The binder covers a largely helical surface of a GGDEF domain-containing protein from Gammaproteobacteria, where exposed tyrosine, methionine and alanine side chains lie among lysines and arginines. It is a 78-residue minibinder that contacts this surface with two helices. All structures and binding changes here are computed, and none has been checked by measurement.

Target sequence: ILVPLNQHLIQDKLTGAFNRHKWDEQIEMQLGLAQRGGYSFGLIVLDVDYFKQVNDQFGHQVGDQLLQQLVKQLQQRIRATDTLFRLGGEEFAILLPMQDIDTTYTLAETLRAQMEALQLDGLPAFTISLGVTCYQPMDNETAIFRRADMALYRAKAQGRNCVVQQLVEE

Starting binder: QSPRERNEEERREFERQFAEIARAFIELIERLKEEGDEDGAEETEEDYAEFLESAAEMNEIFDKIEELQLTADALENR

Each design makes one or more swaps in the template, the best binder so far, and is compared with it.

## Design 1

Modeling suggests that, upon p.Glu13Asp + p.Asp47Gln + p.Phe51Met, the binder loses much of its affinity. No reliable pose emerges. In the template, Asp47 pairs with target Lys156 and Arg160, and Phe51 rests on target Met150 and Tyr153. Losing that charge or that ring could be responsible.

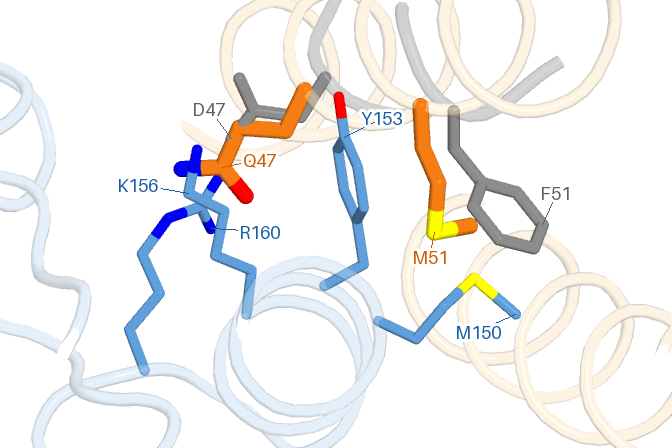
Swaps p.Asp47Gln + p.Phe51Met overlaid on the template's pose near target Met150, Tyr153, Lys156 and Arg160, with old side chains gray, new ones orange and target residues blue. The close-ups each come from a single predicted structure, whose polar contacts are dashed; the text follows the consensus of the predictions, so the two can differ.

## Design 2

The p.Leu28Lys + p.Glu43Met variant probably binds far worse. Its placement is uncertain. Methionine cannot reproduce Glu43's hydrogen bonds to the target backbone at Phe51 and Lys52, and lysine brings charge where Leu28 touched target Ala157 and Gly159.

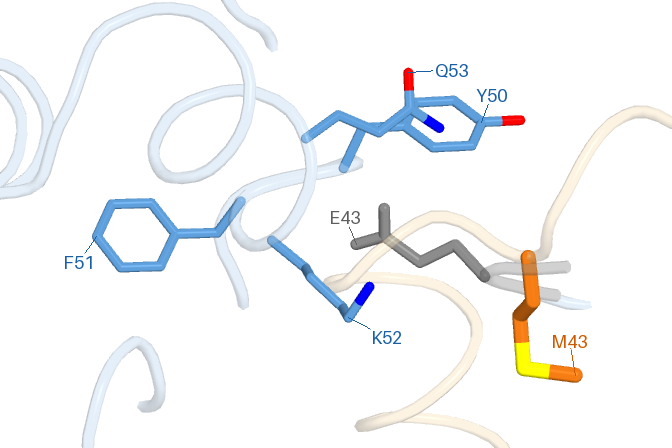
Swap p.Glu43Met overlaid on the template's pose beside target Tyr50 through Gln53.

## Design 3

Relative to the template, p.Phe25Tyr + p.Glu46Lys weakens the predicted association. Tyr25 hydrogen-bonds to the backbone of target Tyr153 but loses Phe25's contact with target Lys156. Binder position 46 leaves target Lys52, plausibly through repulsion between lysines.

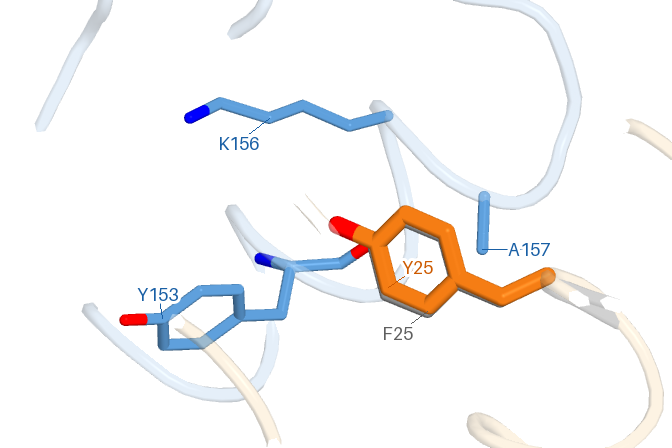
Swap p.Phe25Tyr with target Tyr153, Lys156 and Ala157.

## Design 4

Carrying p.Leu28Asn + p.Thr44Ala + p.Asp47Glu, the binder is expected to bind far worse than the template. No dependable pose is found. The swaps shorten a nonpolar contact, remove Thr44's hydrogen bond to target Arg160 and lengthen the acid paired with that arginine; any could matter.

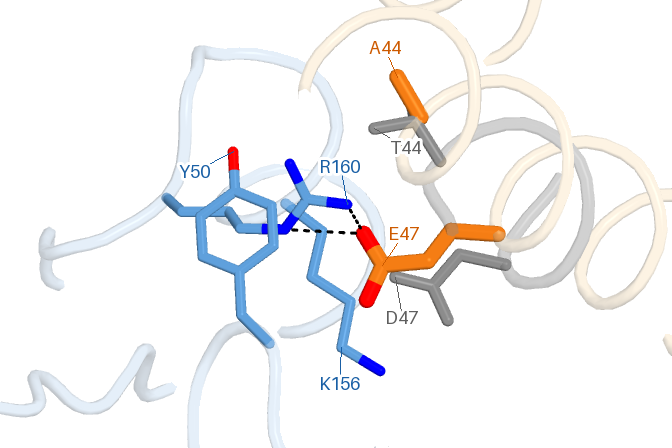
Swaps p.Thr44Ala + p.Asp47Glu near target Tyr50, Lys156 and Arg160.

## Design 5

Modeling suggests that p.Glu34Ala + p.Gly40Arg raises affinity. Gly40 only grazed the target, whereas Arg40 lies against target Tyr50. Binder position 34 has no stable contact either way, so the added packing is the likelier, though unproven, cause. This becomes the template.

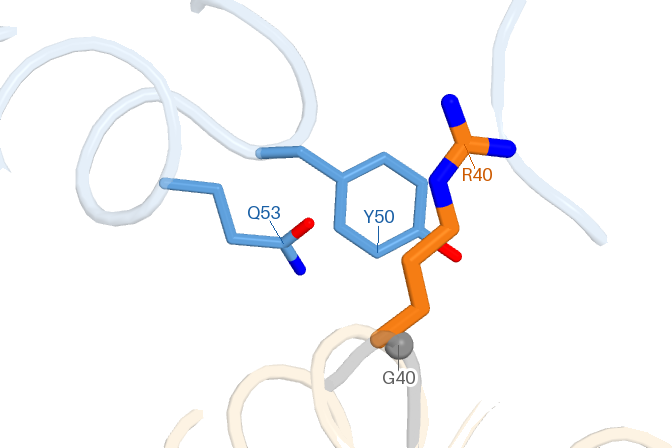
Swap p.Gly40Arg with target Tyr50 and Gln53.

## Design 6

The p.Phe25Val variant probably binds far worse. It cannot be placed reliably. Phe25 spans target Tyr153, Lys156 and Ala157, and this lone swap suggests that a small branched side chain cannot fill the ring's space.

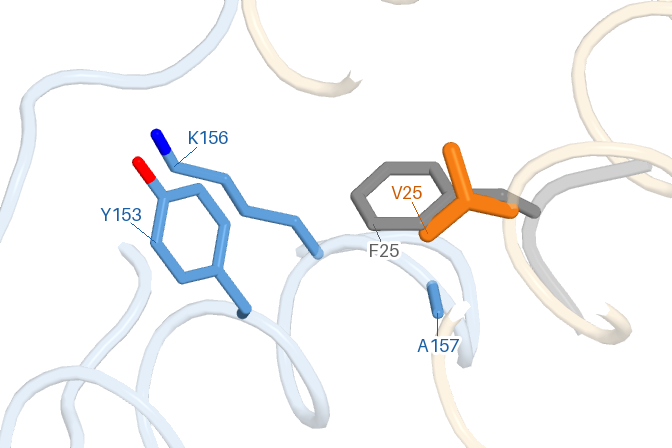
Swap p.Phe25Val with target Tyr153, Lys156 and Ala157.

## Design 7

Relative to the template, p.Glu43Arg + p.Phe62Leu greatly weakens the modeled association. Arg43 still touches target Tyr50 but loses Glu43's hydrogen bonds to the target backbone from Phe51 to Gln53, which seems to want an acceptor. Leu62 gives up only a faint contact with target Arg146.

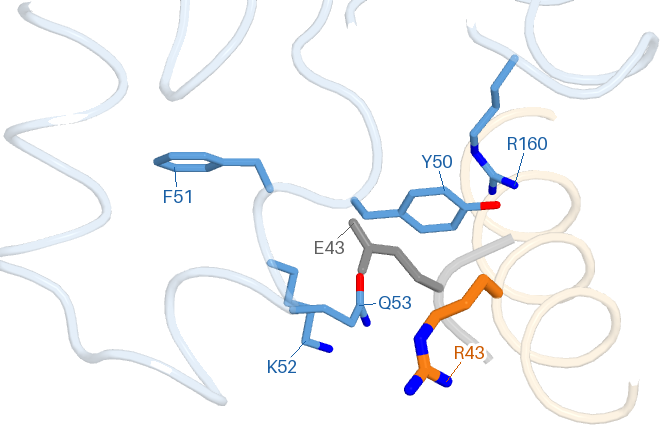
Swap p.Glu43Arg with target Tyr50 through Gln53 and Arg160.

## Design 8

Carrying p.Leu32Phe + p.Phe51Val, the binder is predicted to bind far worse. Val51 touches target Tyr153 but no longer reaches target Met150, and binder Ile21 loses contact with that tyrosine. Phe32 stays marginal, so a thinner hydrophobic center is a plausible explanation.

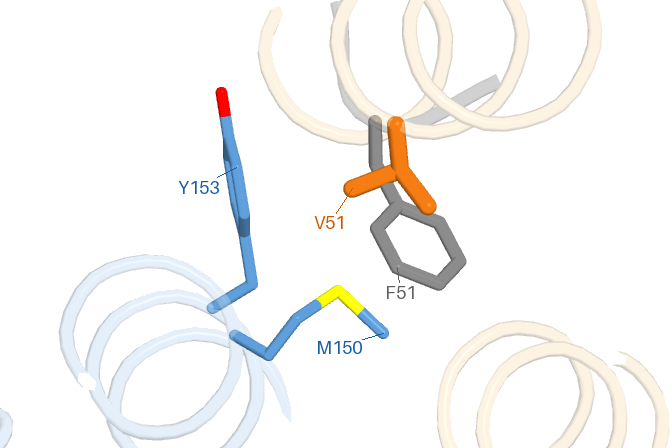
Swap p.Phe51Val with target Met150 and Tyr153.

## Design 9

Modeling suggests a large loss of affinity upon p.Ala24Trp + p.Arg40Phe + p.Thr44Glu. All three gain contacts: Trp24 with target Arg154 and Gln158, Phe40 with target Gln53, and Glu44 through a salt bridge to target Arg160. Yet binder Phe14, Phe25 and Leu28 each lose one, perhaps because added bulk unseats the first helix.

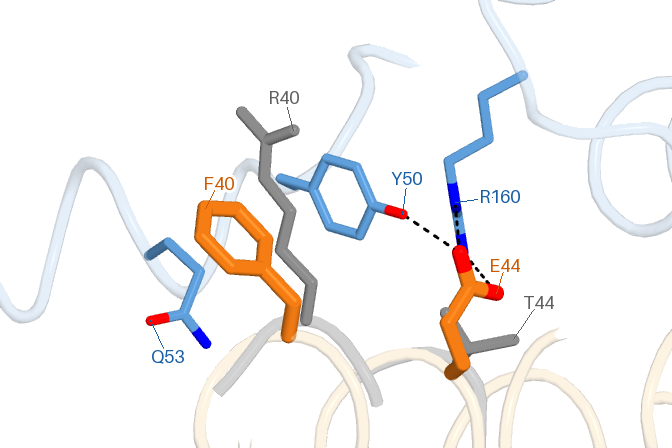
Swaps p.Arg40Phe + p.Thr44Glu with target Tyr50, Gln53 and Arg160.

## Design 10

The p.Glu13Tyr + p.Phe25Tyr variant probably binds about as well as the template. Tyr13 hydrogen-bonds to target Gln166 and lies against target Glu169, while Tyr25 again misses target Lys156. Gains and losses may cancel, so the template stays.

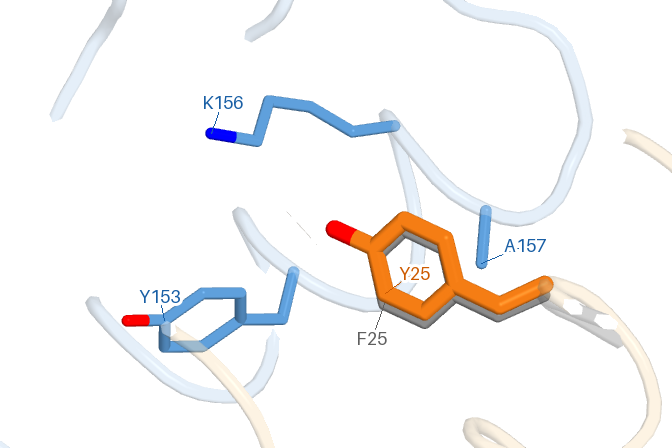
Swap p.Phe25Tyr with target Tyr153, Lys156 and Ala157.

## Design 11

Relative to the template, p.Phe25Trp + p.Asp39Glu + p.Glu46Ser sharply weakens the computed association. Trp25 keeps Phe25's partners, Glu39 adds a hydrogen bond to target Gln57, and Ser46 drops only a light touch on target Lys52. These contacts do not explain the loss.

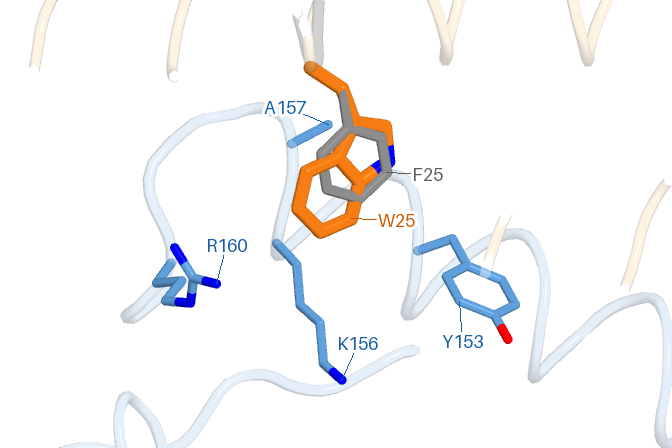
Swap p.Phe25Trp with target Tyr153, Lys156, Ala157 and Arg160.

## Design 12

Carrying p.Glu13Gln + p.Ser54His + p.Met58Gln, the binder is expected to bind better. Gln13 settles against target Glu169 without glutamate's like charge, and binder Arg16 gains a salt bridge there. His54 packs against and hydrogen-bonds to target Tyr153, where serine had no stable contact, while Gln58 stays on target Arg146. The credit cannot be divided, and all three enter the template.

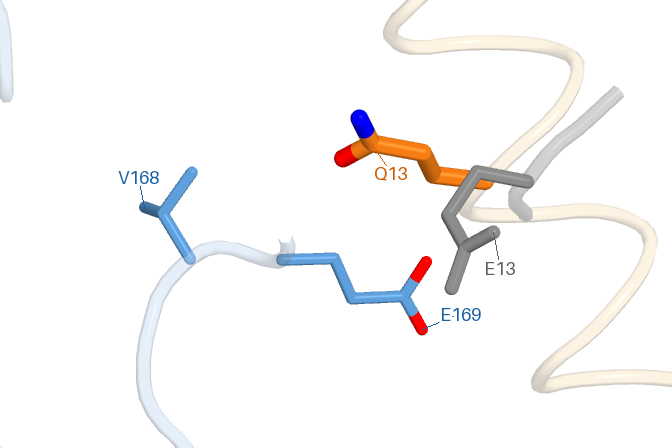
Swap p.Glu13Gln with target Val168 and Glu169.

## Design 13

Modeling suggests that, upon p.Arg40Ile + p.Asp47Glu + p.Phe62Ala, affinity falls steeply. No trustworthy pose results. The swaps alter the contact with target Tyr50, lengthen the acid facing target Lys156 and Arg160, and remove a ring near target Arg146, leaving the cause unresolved.

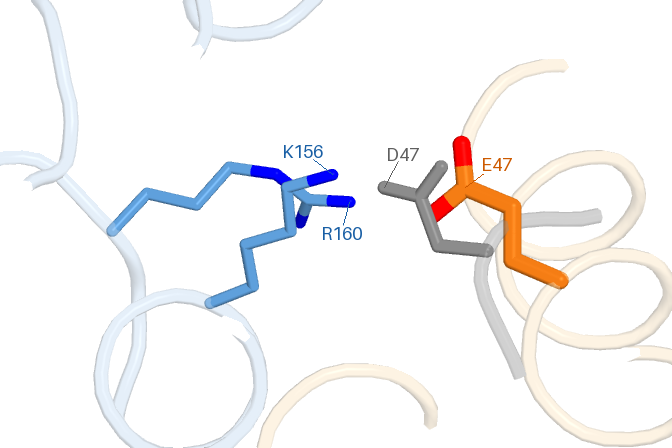
Swap p.Asp47Glu overlaid on the template's pose near target Lys156 and Arg160.

## Design 14

The p.Glu20Lys + p.Ala24Tyr + p.Phe25Tyr variant probably binds far worse. Its pose is unreliable. Lysine puts a positive charge where Glu20 paired with target Arg154, and Tyr24 may crowd target Ala157. Tyr25, tolerated in Design 10, is a weaker suspect.

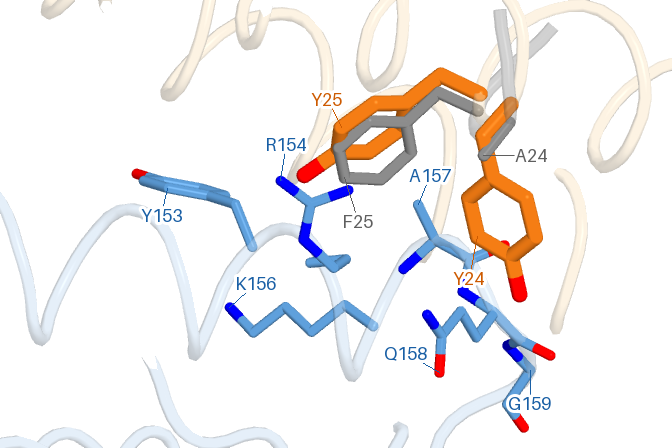
Swaps p.Ala24Tyr + p.Phe25Tyr overlaid on the template's pose near target Tyr153, Arg154 and Ala157.

## Design 15

Relative to the template, p.Asp73Glu leaves the predicted association essentially unchanged. Neither acid makes a lasting target contact, and the swap is not kept.

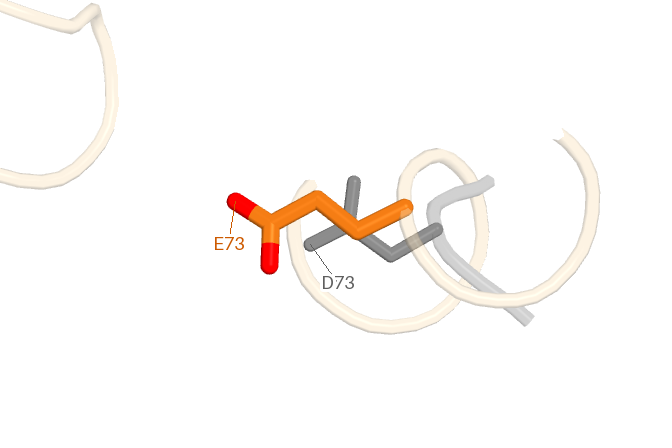
Swap p.Asp73Glu, with no target residue near enough to draw.

## Design 16

Carrying p.Gln17Asp, the binder is predicted to bind better. Gln17 only brushed the target, whereas Asp17 forms a salt bridge with target Arg154, apparently outweighing the like charge of nearby target Glu169. Binder Glu10 and Phe62 also engage target Arg146. This becomes the template.

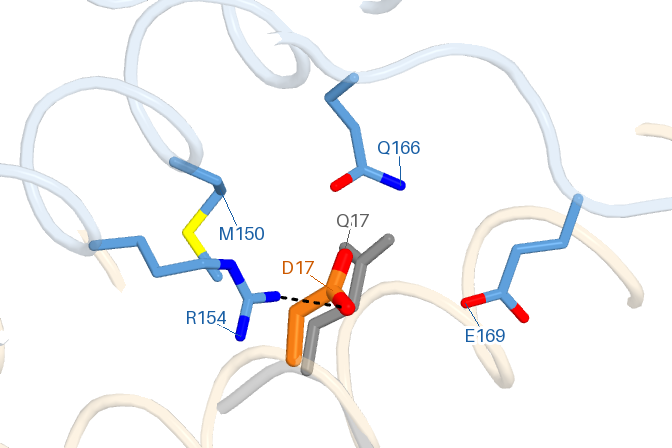
Swap p.Gln17Asp with target Met150, Arg154, Gln166 and Glu169.

## Design 17

Modeling suggests that, upon p.Arg40Gln, the binder retains its affinity. Glutamine lies against target Tyr50 as arginine does, implying that packing matters more here than charge. The template keeps Arg40.

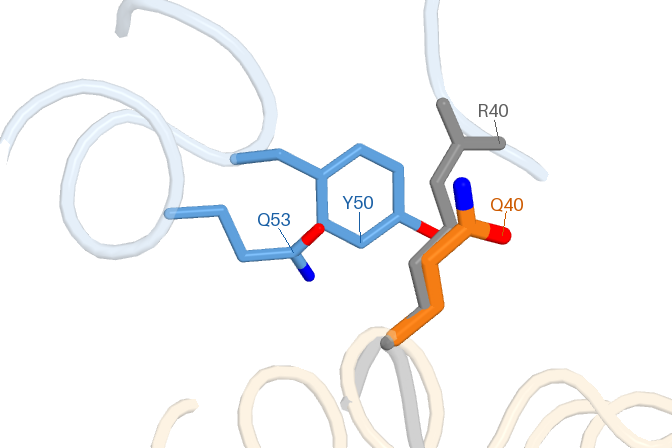
Swap p.Arg40Gln with target Tyr50 and Gln53.

## Design 18

The p.Glu46Pro + p.Asp47Glu variant probably binds far worse. Glu47 pairs with target Lys156 as well as Arg160, but Pro46 forfeits a salt bridge to target Lys52, and binder His54 loses its hydrogen bond to target Tyr153. Proline may also distort the second helix.

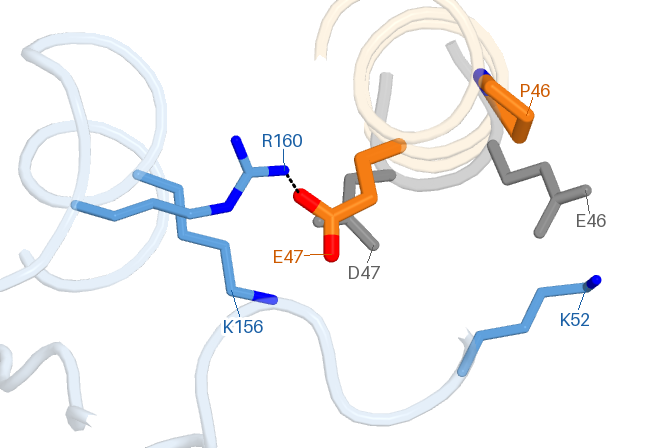
Swaps p.Glu46Pro + p.Asp47Glu with target Lys52, Lys156 and Arg160.

## What the predictions favor

The best binder is Design 16, carrying p.Glu13Gln + p.Gln17Asp + p.Glu34Ala + p.Gly40Arg + p.Ser54His + p.Met58Gln. It has a confidently modeled interface and is predicted to bind far better than the starting binder.

Final binder: QSPRERNEEERRQFERDFAEIARAFIELIERLKAEGDEDRAEETEEDYAEFLEHAAEQNEIFDKIEELQLTADALENR

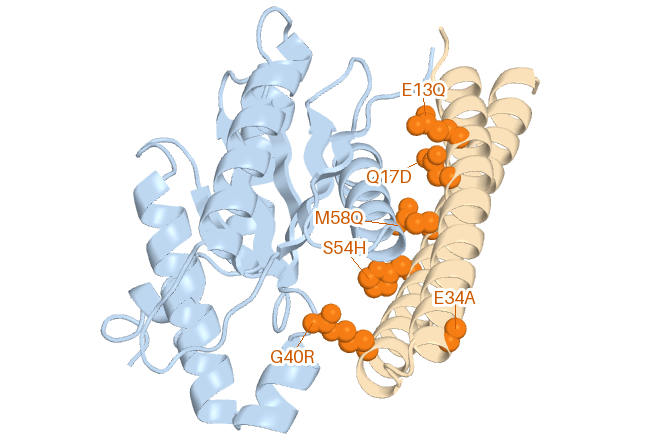
The final complex, target pale blue and binder pale orange, with side chains that differ from the start as orange spheres.

The predictions favor a hydrophobic center, with binder Phe14, Ile21, Ala24, Phe25, Leu28 and Phe51 covering target Met150, Tyr153 and Ala157. Around it they favor acids facing target bases: binder Asp17 and Glu20 at Arg154, Glu46 at Lys52, and Asp47 at Arg160. Binder Glu43 supplies acceptors for the target backbone at residues 51 to 53. At the edges, the binder is suited by arginine or glutamine at 40 against target Tyr50, His54 against target Tyr153, and neutral Gln13 beside target Glu169.

The clearest thing to avoid is a small side chain such as valine at binder position 25. Bulk at 24, a smaller residue at 51, replacing Glu43, lysine facing target bases, proline in the second helix and lengthening Asp47 also look unfavorable, although each appears only alongside other swaps.